# Substitutions in an antibody Fv against a Bradyrhizobium BolA family transcriptional regulator

Target, the BolA family regulator: MSRSPVSKDELERIALQEIRSFPGTERVVSIEVEFGPDPRPGTSDWKLHVVAQEGCDLARIQYAAKTTSDRLKRRYEILLN

Starting Fv, with VH and VL each numbered sequentially: VH: QVQLQESGPGLVKPSETLSLTCTVSGFSVSSNNLHWVRQAPGKGLEWLGVIRSSGSTFYNTPFTSRLTISVDTSKNQFSLKLSSVTAADTAVYYCARSILSAFDHWGQGTLVTVSS VL: EIVLTQSPDFQSVTPKEKVTITCRASQSITDNFHWYQQKPDQSPKLLIKHAKTLESGIPSRFSGSGSGTDFTLTINSLEAEDAATYYCQQSVLYASTFGQGTKLEIK

Structure prediction before any mutation:
């Protein structure tokens, strides 16, 4: 299955938009993508890091982030560079 | 080989600024997430903060007003400054790298004593 | 803030026995959870990453399990060299916290 190419910055923006569509994510501020130790073109070895304000709903943010991460790994491949 | 090494003065006077540098090799400070962790004598590990590959910094809540973490890419180093120290800041200070949130490499640690 | 509470705080054990250390999180977390070993006067060493993945170079007698709020580190046949303090760690958001530690000593 061919995945759409995106940059790291584009994936971060998409992830933020999707995570904020979940209930309980009002305090999410930004998303950062981190690659695993030896990233290669098309890798799925990456993780979303969520930045949120104090007092956030951690359980709901974790759920949103996990669900979003799984969707994005199926839909997108990250362009390295 | 991935290596991290802390350096800085071992003795700091109360109210002054504690300043440490971590020199790394085997990876670039600009492409990695880098942390400071401390351990008071006989106590557990306490996370202080991170500087991410993006340049963003995040500090543990008790330290937000006193802690600065920065990077010097030309020297492949990152640093910690902790202002207004007291005896409670006496600890072994570690630098560490994280990959996918796990701290896979640590420096050897350096003891900093805050004393008159 | 997520608080990690380890149990027990201290355990004196006989070589070759099975040892179990638990870590309970104050809130449910996913697999952003790790175990470290620290021997006296040494830096912490990563043992288990992402709850159950053994770090390269770590003996297979170590294993991790659990999810949500309850995580377990198991040493299946204790060796004398395993006398150390063990820490659990979570890193769900940008911040990290450690459990208070579990010290294992050899009888």
């Amino acid at each position: 299955m061919s995945r759409s190419p995106v940059s790291k910055d584009e994936l971060e923006r998409i992830a933020l938009q999707e995570i904020r569509s979940f209930p309980g994510t009002e305090r999410v501020v930004s998303i950062e993508v981190e690659f695993g130790p030896d990233p290669r073109p098309g890798t799925s070895d990456w993780k979303l890091h969520v930045v949120a304000q104090e007092g956030c709903d951690l359980a709901r943010i974790q759920y949103a982030a996990k669900t979003t991460s799984d969707r994005l790994k199926r839909r997108y491949e990250i362009l390295l560079n | 080989q991935v290596q991290l090494q802390e350096s800085g003065p071992g003795l700091v006077k109360p109210s002054e600024t504690l300043s440490l540098t971590c020199t790394v090799s085997g990876f670039s400070v600009s492409s990695n997430n880098l942390h400071w962790v401390r351990q008071a004598p006989g106590k557990g590990l306490e996370w202080l903060g991170v500087i991410r590959s993006s340049g963003s910094t995040f500090y543990n809540t008790p330290f937000t007003s006193r802690l600065t973490i920065s990077v010097d890419t030309s020297k492949n180093q990152f640093s910690l400054k902790l202002s207004s120290v007291t005896a409670a800041d006496t600890a072994v200070y570690y630098c560490a790298r994280s990959i996918l949130s796990a701290f896979d490499h640590w420096g050897q640690g350096t003891l900093v004593t805050v004393s008159s | 803030e997520i608080v990690l509470t380890q149990s027990p705080d201290f355990q004196s054990v006989t070589p070759k026995e099975k040892v179990t250390i638990t870590c309970r999180a104050s809130q449910s977390i996913t697999d952003n959870f790790h175990w470290y070993q620290q021997k006296p006067d040494q830096s912490p060493k990563l043992l288990i990453k992402h709850a159950k993945t053994l770090e390269s170079g770590i003996p297979s007698r170590f294993s991790g399990s659990g999810s949500g709020t309850d995580f377990t580190l198991t040493i299946n046949s204790l060796e004398a060299e395993d006398a150390a303090t063990y820490y659990c760690q979570q890193s769900v958001l940008y911040a990290s916290t450690f459990g208070q530690g579990t010290k294992l000593e050899i009888k």

All structures and changes in binding were predicted by computation, and none was confirmed by measurement.

## VL threonine 30 to leucine

VL Thr30, in CDR-L1, hydrogen-bonded through its backbone to target Gln62. As a result of the substitution to leucine, predicted affinity was gained, and this variant became the parent sequence.

The leucine packed against target Gln62 and Lys66, and new hydrogen bonds joined VH Ser101 to target Lys47 and VL Asn32 to target Gln62. The aliphatic stems of the two helix residues probably suited a larger nonpolar neighbour.

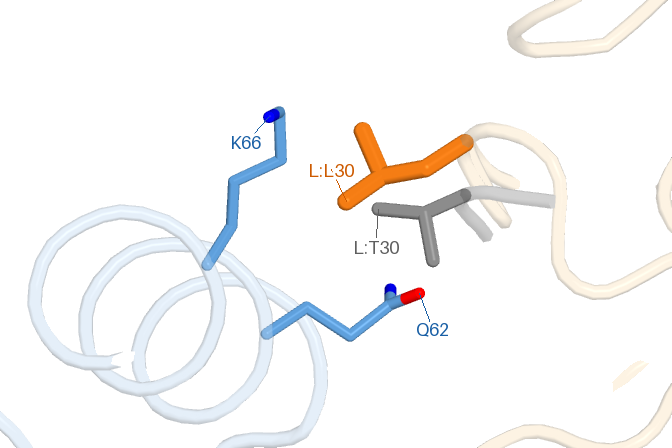
VL threonine 30 to leucine, with the old side chain gray, the new one orange, and target Gln62 and Lys66 blue. Each close-up shows one of several predicted models, with close polar atoms joined by dashes; the text goes by what most predictions agree on, which may be fewer bonds.

## VH asparagine 33 to phenylalanine, VH serine 98 to phenylalanine, VL valine 92 to asparagine

VH Asn33 (CDR-H1) hydrogen-bonded to target Glu34, which VH Ser98 (CDR-H3) only grazed. VL Val92 (CDR-L3) lay against target Leu58 and Gln62. With all three substitutions applied, predicted binding was greatly enhanced, and they were carried forward.

VH Phe33 covered target Glu32, Val33, Glu34 and His49, while VH Phe98 met Glu34 and His49. VH Arg52 gained a hydrogen bond to target Ser30, and VL Asn92 made little contact. The rings probably suited the exposed strand surface, although this variant could not apportion the credit.

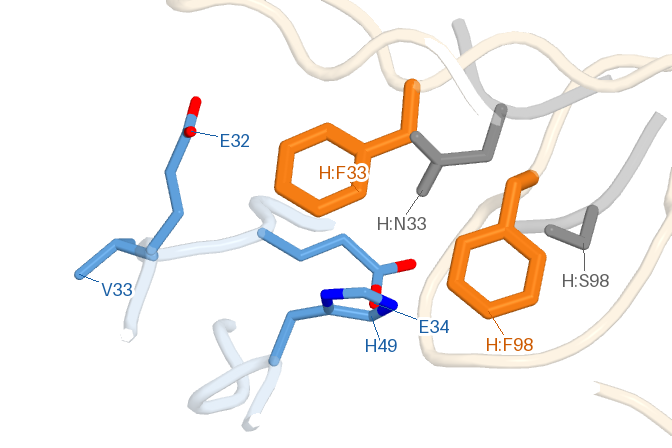
VH asparagine 33 and serine 98, each to phenylalanine, beside target Glu32, Val33, Glu34 and His49.

## VL tyrosine 94 to serine

In the parent sequence, VL Tyr94 (CDR-L3) rested on target Cys56. If serine took its place, the binder was predicted to bind better, and this substitution was also kept.

The serine paired backbone to backbone with target Val50 and hydrogen-bonded to the backbone of target Ala52. VH Thr61 also gained a bond to target Glu54. A small side chain probably let the loop approach the strand closely enough to pair.

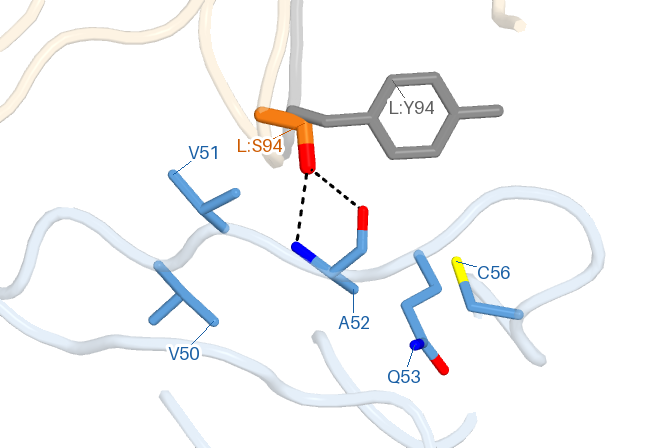
VL tyrosine 94 to serine, beside target Val50, Ala52 and Cys56.

## VH phenylalanine 33 to asparagine, VH serine 101 to glycine, VL serine 94 to tyrosine

VH Phe33 covered target Glu32 through Glu34 and His49, the VH Ser101 backbone bonded to target Glu34, and VL Ser94 held target Val50 and Ala52. As a result of these substitutions, much predicted affinity was lost, and the parent sequence stayed.

No reliable binding geometry emerged. Undoing two earlier substitutions plausibly removed packing and strand pairing, while glycine may have loosened CDR-H3.

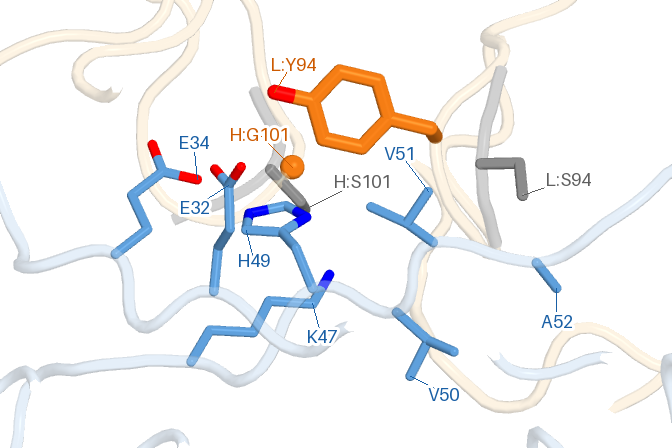
VL serine 94 to tyrosine and VH serine 101 to glycine, near target Glu34, Val50 and Ala52.

## VH serine 101 to arginine

VH Ser101, in CDR-H3, contacted target Glu34 through its backbone. With arginine there, modelled binding was sharply reduced, and the variant was dropped.

The arginine kept that bond and reached target Lys47 and the Leu48 backbone, but VH Arg52 and Ser53 lost hydrogen bonds. Accommodating the long side chain may have shifted CDR-H2 against the target.

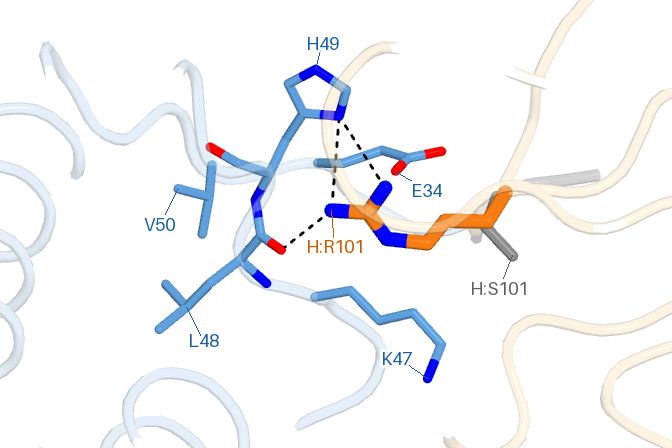
VH serine 101 to arginine, beside target Glu34, Lys47 and Leu48.

## VH leucine 100 to phenylalanine

VH Leu100, in CDR-H3, nestled against target Gly36, Asp45, Trp46 and Lys47, its backbone bonded to Glu34. If phenylalanine replaced it, the binder was expected to bind worse, so leucine stayed.

The ring added packing with target Glu34 and Phe35, yet VH Arg52 lost hydrogen bonds and its salt bridge to target Glu32. The extra bulk apparently bought local contact at a cost elsewhere.

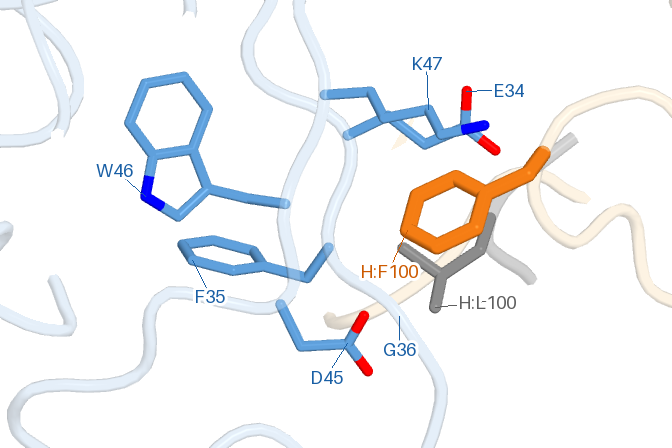
VH leucine 100 to phenylalanine, among target Phe35, Gly36, Trp46 and Lys47.

## VH leucine 100 to aspartate

The same leucine offered a nonpolar surface to target Gly36 and Asp45 through Lys47. As a result of the substitution to aspartate, computed affinity fell steeply, and the variant was set aside.

The aspartate formed a salt bridge with target Lys47 but left Gly36, Asp45 and Trp46, and VH Arg52 again lost its salt bridge. The new charge pair probably could not repay the lost packing and the cost of shedding water.

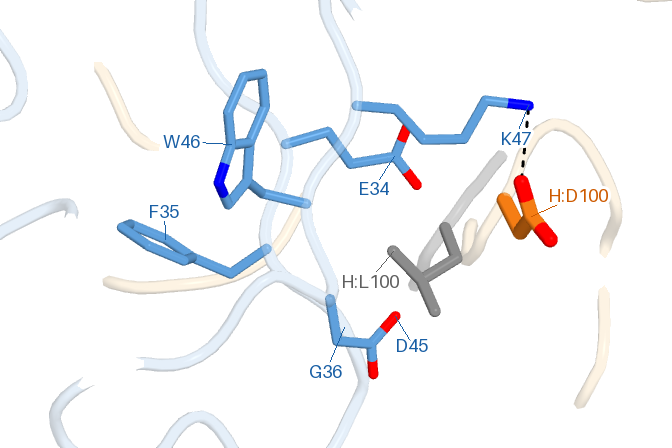
VH leucine 100 to aspartate, among target Gly36, Asp45, Trp46 and Lys47.

## VH phenylalanine 98 to valine

VH Phe98 lay against target Glu34 and His49. With valine in its place, predicted binding was greatly reduced, and phenylalanine was retained.

The valine scarcely reached target Glu34, and CDR-H2 lost hydrogen bonds. Hydrophobicity alone seemed insufficient without the ring's reach and flat face.

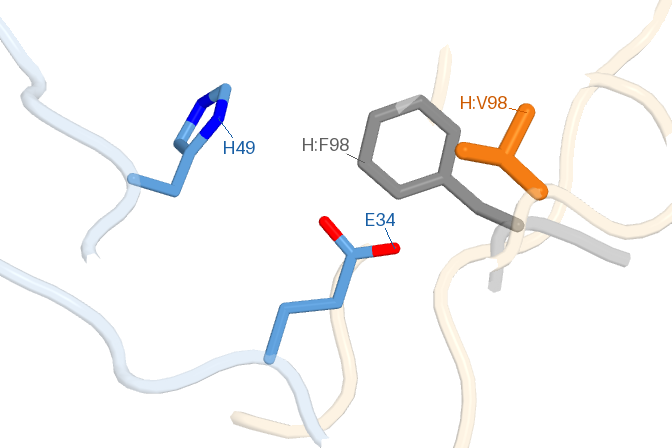
VH phenylalanine 98 to valine, beside target Glu34 and His49.

## VH isoleucine 99 to tryptophan, VL isoleucine 29 to valine, VL leucine 30 to glutamine

VH Ile99 sat on the target loop at Gly36 and Pro37. VL Ile29 brushed target Gln62, and VL Leu30 covered target Gln62 and Lys66. If all three were substituted, the binder was predicted to bind far worse, so none was kept.

The variant could not be placed reliably on the target. Crowding by tryptophan or weaker nonpolar packing by glutamine could have contributed.

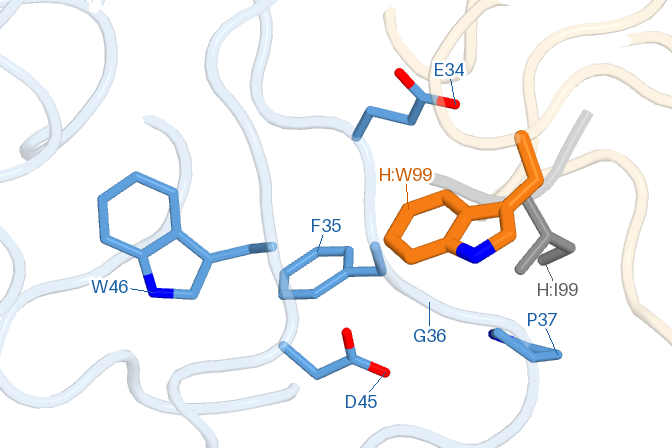
VH isoleucine 99 to tryptophan, near target Gly36 and Pro37.

## VL asparagine 92 to threonine

VL Asn92 made only glancing contact with target Gln62. As a result of the substitution to threonine, predicted affinity was essentially neither gained nor lost, and the parent sequence stood.

The threonine packed against target Gln62. Target Lys47 gained a salt bridge with VL Asp31 but lost packing with VL Asn32. The position appeared to tolerate either small polar residue.

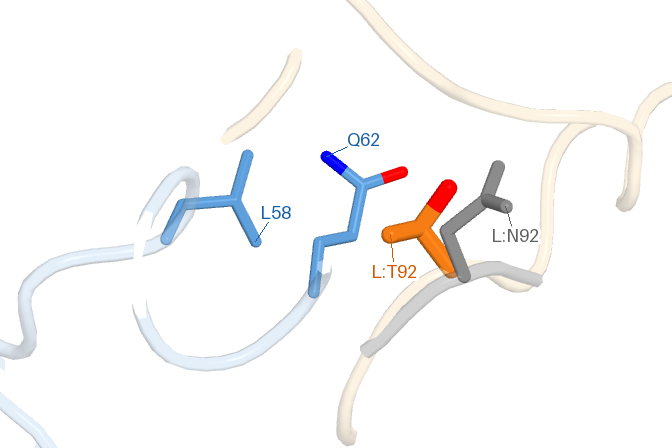
VL asparagine 92 to threonine, beside target Leu58 and Gln62.

## VH valine 50 to threonine

VH Val50, in CDR-H2, had no lasting contact with the target. With threonine substituted, modelled binding was strongly reduced, and valine stayed.

The threonine made no lasting contact either, but VH Arg52 lost its hydrogen bonds to target Ser30 and His49. Direct contacts did not explain this; the valine may have supported the loop's shape.

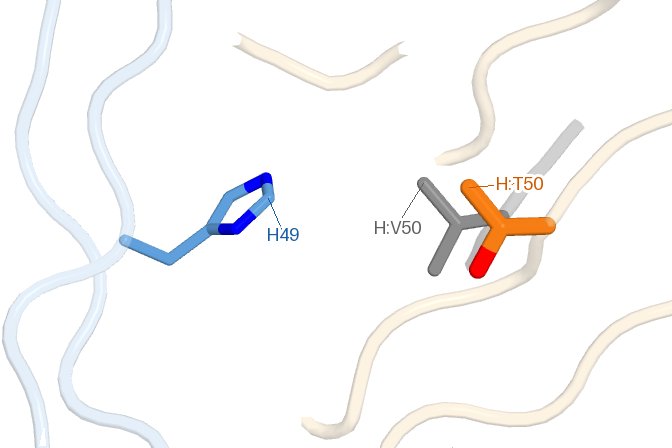
VH valine 50 to threonine, with target His49.

## VH arginine 97 to glycine, VH isoleucine 99 to methionine, VL leucine 93 to isoleucine

VH Arg97 lacked a persistent target contact, and VH Ile99 touched target Gly36 and Pro37. VL Leu93 sat among target Val50, Ala52, Leu58 and Ile61. If these substitutions were made, far worse binding was expected, and they were discarded.

The methionine kept the loop contacts, the new isoleucine lost target Ala52, and VH Arg52 lost hydrogen bonds. Glycine may have destabilized CDR-H3, but its effect was not isolated.

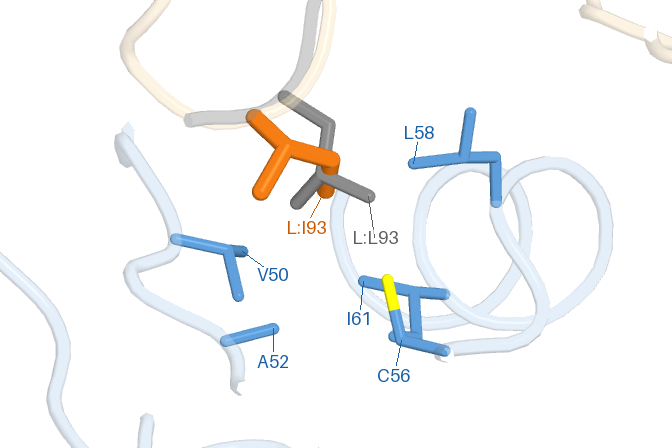
VL leucine 93 to isoleucine, among target Val50, Ala52, Leu58 and Ile61.

## VH arginine 52 to lysine, VH serine 53 to aspartate, VH phenylalanine 58 to tyrosine

In CDR-H2, VH Arg52 paired with target Glu32 and hydrogen-bonded to Ser30 and His49. The VH Ser53 backbone also bonded to that glutamate, and VH Phe58 touched target Val51. As a result of the three substitutions, much computed affinity was lost, leaving the parent sequence unchanged.

The lysine kept the salt bridge without the hydrogen bonds, and the tyrosine lost steady contact. The aspartate paired with target Lys8 but lay near Glu32, where repulsion was likely. Any of these could have mattered.

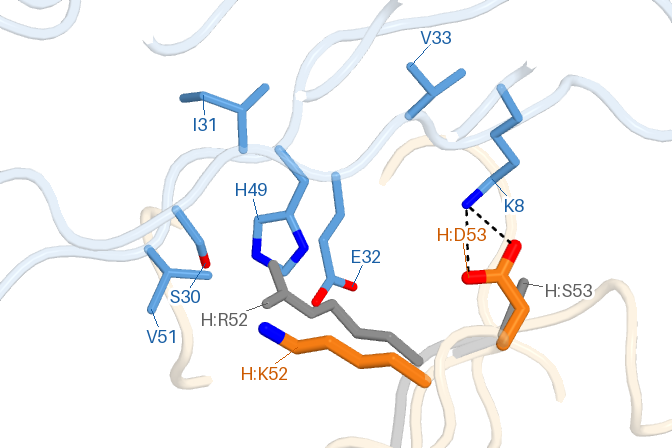
VH arginine 52 to lysine and serine 53 to aspartate, near target Lys8, Ser30, Glu32 and His49.

## VH serine 54 to aspartate, VH leucine 100 to isoleucine, VL isoleucine 29 to glutamate

VH Ser54 hydrogen-bonded to target Glu32, VH Leu100 packed around target Trp46, and VL Ile29 grazed target Gln62. With these substitutions applied, predicted binding was severely reduced, and none was adopted.

The modelled complex was too uncertain to assign contacts. An acid facing target Glu32, altered branching in CDR-H3 and a charge within CDR-L1 were all possible causes.

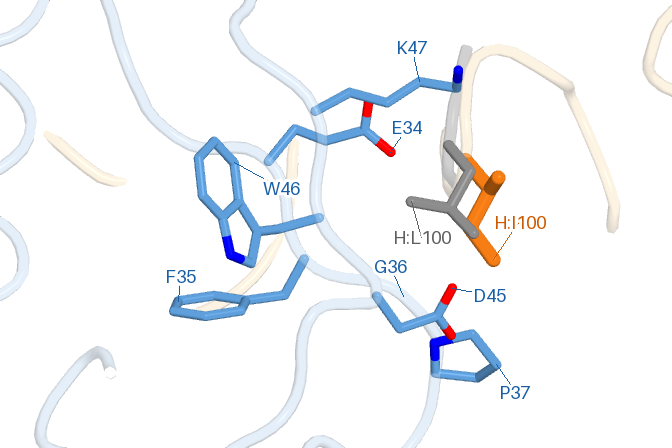
VH leucine 100 to isoleucine, overlaid on the parent's pose near target Gly36, Trp46 and Lys47.

## VH phenylalanine 98 to arginine, VH leucine 100 to glutamate, VL asparagine 32 to glutamate

VH Phe98 covered target Glu34 and His49, VH Leu100 packed around target Trp46, and VL Asn32 hydrogen-bonded to target Lys47. If all three became charged, the binder was predicted to bind much worse, so the parent sequence remained.

VH Arg98 and VL Glu32 formed salt bridges with target Glu34 and Lys47, respectively. However, VH Glu100 lost the leucine's packing and approached the like charge of target Asp45. The charge pairs seemed a poor exchange for close nonpolar fit.

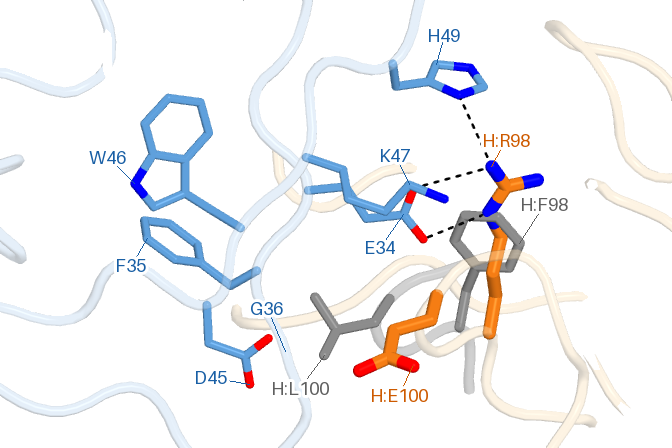
VH leucine 100 to glutamate and phenylalanine 98 to arginine, near target Glu34, Asp45 and His49.

## VL serine 28 to histidine, VL asparagine 32 to tryptophan, VL serine 94 to methionine

Hydrogen bonds linked VL Ser28 to target Gln62, VL Asn32 to target Lys47, and VL Ser94 to target Val50 and Ala52. As a result of these substitutions, predicted affinity was lost, and they were not kept.

The histidine preserved its backbone bond, and the tryptophan only packed against target Lys47. The methionine traded strand pairing for contact with target Val51, Ala52 and Cys56. The lost hydrogen bonds probably outweighed the added packing.

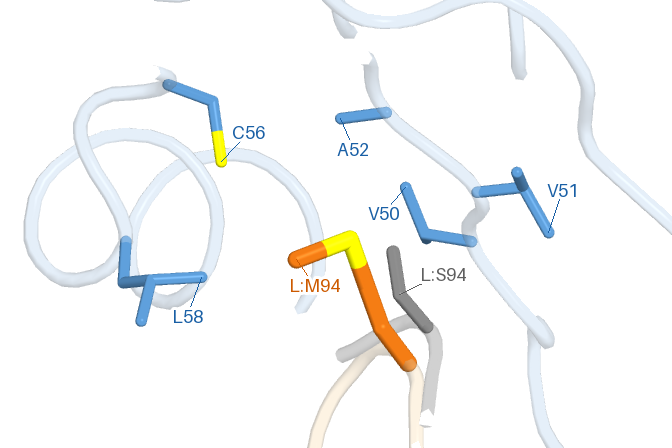
VL serine 94 to methionine, beside target Val50, Val51, Ala52 and Cys56.

## VH phenylalanine 33 to asparagine, VH phenylalanine 98 to serine, VL asparagine 92 to valine

Both VH rings lay over target Glu34 and His49, while VL Asn92 skimmed target Gln62. With the three starting residues restored, modelled binding was reduced, and the reversion was dropped.

VH Asn33 regained its hydrogen bond to target Glu34, and VL Val92 packed against target Gln62. Neither apparently made up for the missing aromatic surface.

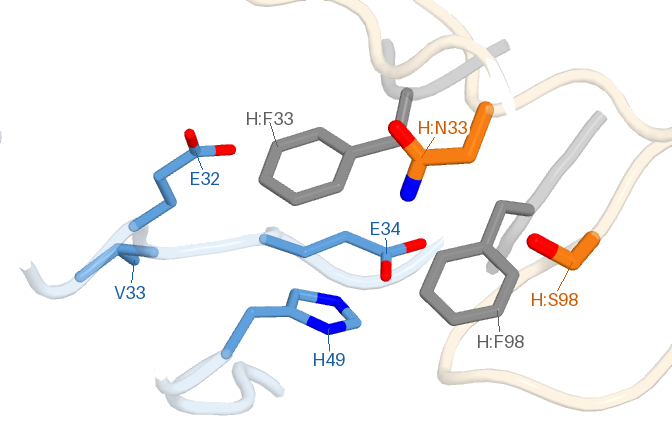
VH phenylalanine 33 to asparagine and phenylalanine 98 to serine, beside target Glu32, Glu34 and His49.

## VH phenylalanine 33 to serine

VH Phe33 spanned target Glu32, Val33, Glu34 and His49. If serine replaced it, the binder was expected to bind far worse, so the ring stayed.

The serine hydrogen-bonded to target Glu34, but the packing vanished and VH Arg52 and Ser54 lost bonds. This single substitution suggested that the ring mattered in its own right.

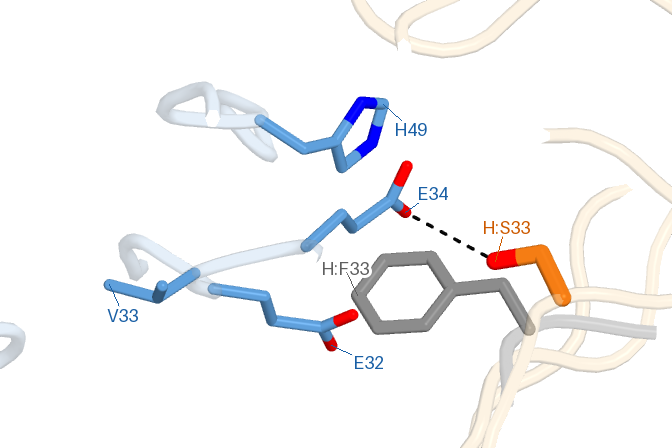
VH phenylalanine 33 to serine, beside target Glu32, Val33, Glu34 and His49.

## The resulting design and the target's preferences

The best design was: VH: QVQLQESGPGLVKPSETLSLTCTVSGFSVSSNFLHWVRQAPGKGLEWLGVIRSSGSTFYNTPFTSRLTISVDTSKNQFSLKLSSVTAADTAVYYCARFILSAFDHWGQGTLVTVSS VL: EIVLTQSPDFQSVTPKEKVTITCRASQSILDNFHWYQQKPDQSPKLLIKHAKTLESGIPSRFSGSGSGTDFTLTINSLEAEDAATYYCQQSNLSASTFGQGTKLEIK

It carried VH Phe33 and Phe98 with VL Leu30, Asn92 and Ser94. Its interface was confidently modelled, and it was predicted to bind far better than the starting Fv.

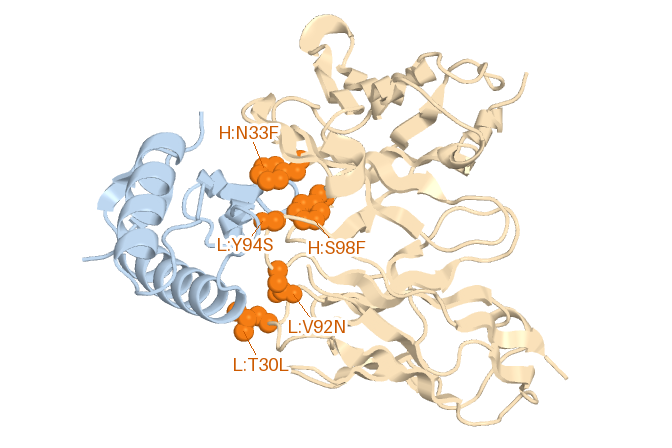
The final complex, with the target pale blue, the binder pale orange and the substituted side chains as orange spheres.

The predictions favored aromatic rings at VH 33 and 98 over target Glu34 and His49, and leucine at VH 100 beside target Trp46. They also favored a nonpolar VL 30 against the target helix and a small VL 94 that allowed strand pairing. VL Leu93 occupied a hydrophobic patch, while VL 92 accepted asparagine or threonine. VH Arg52 appeared central, since its bonds to target Ser30 and His49 repeatedly disappeared in variants predicted to be weaker.

The predictions disfavored extra bulk at VH 100 or 101, a polar residue at VH 50, and salt bridges gained at the expense of packing. Acidic side chains near target Glu32 also looked unfavorable, although they were tried only alongside other substitutions.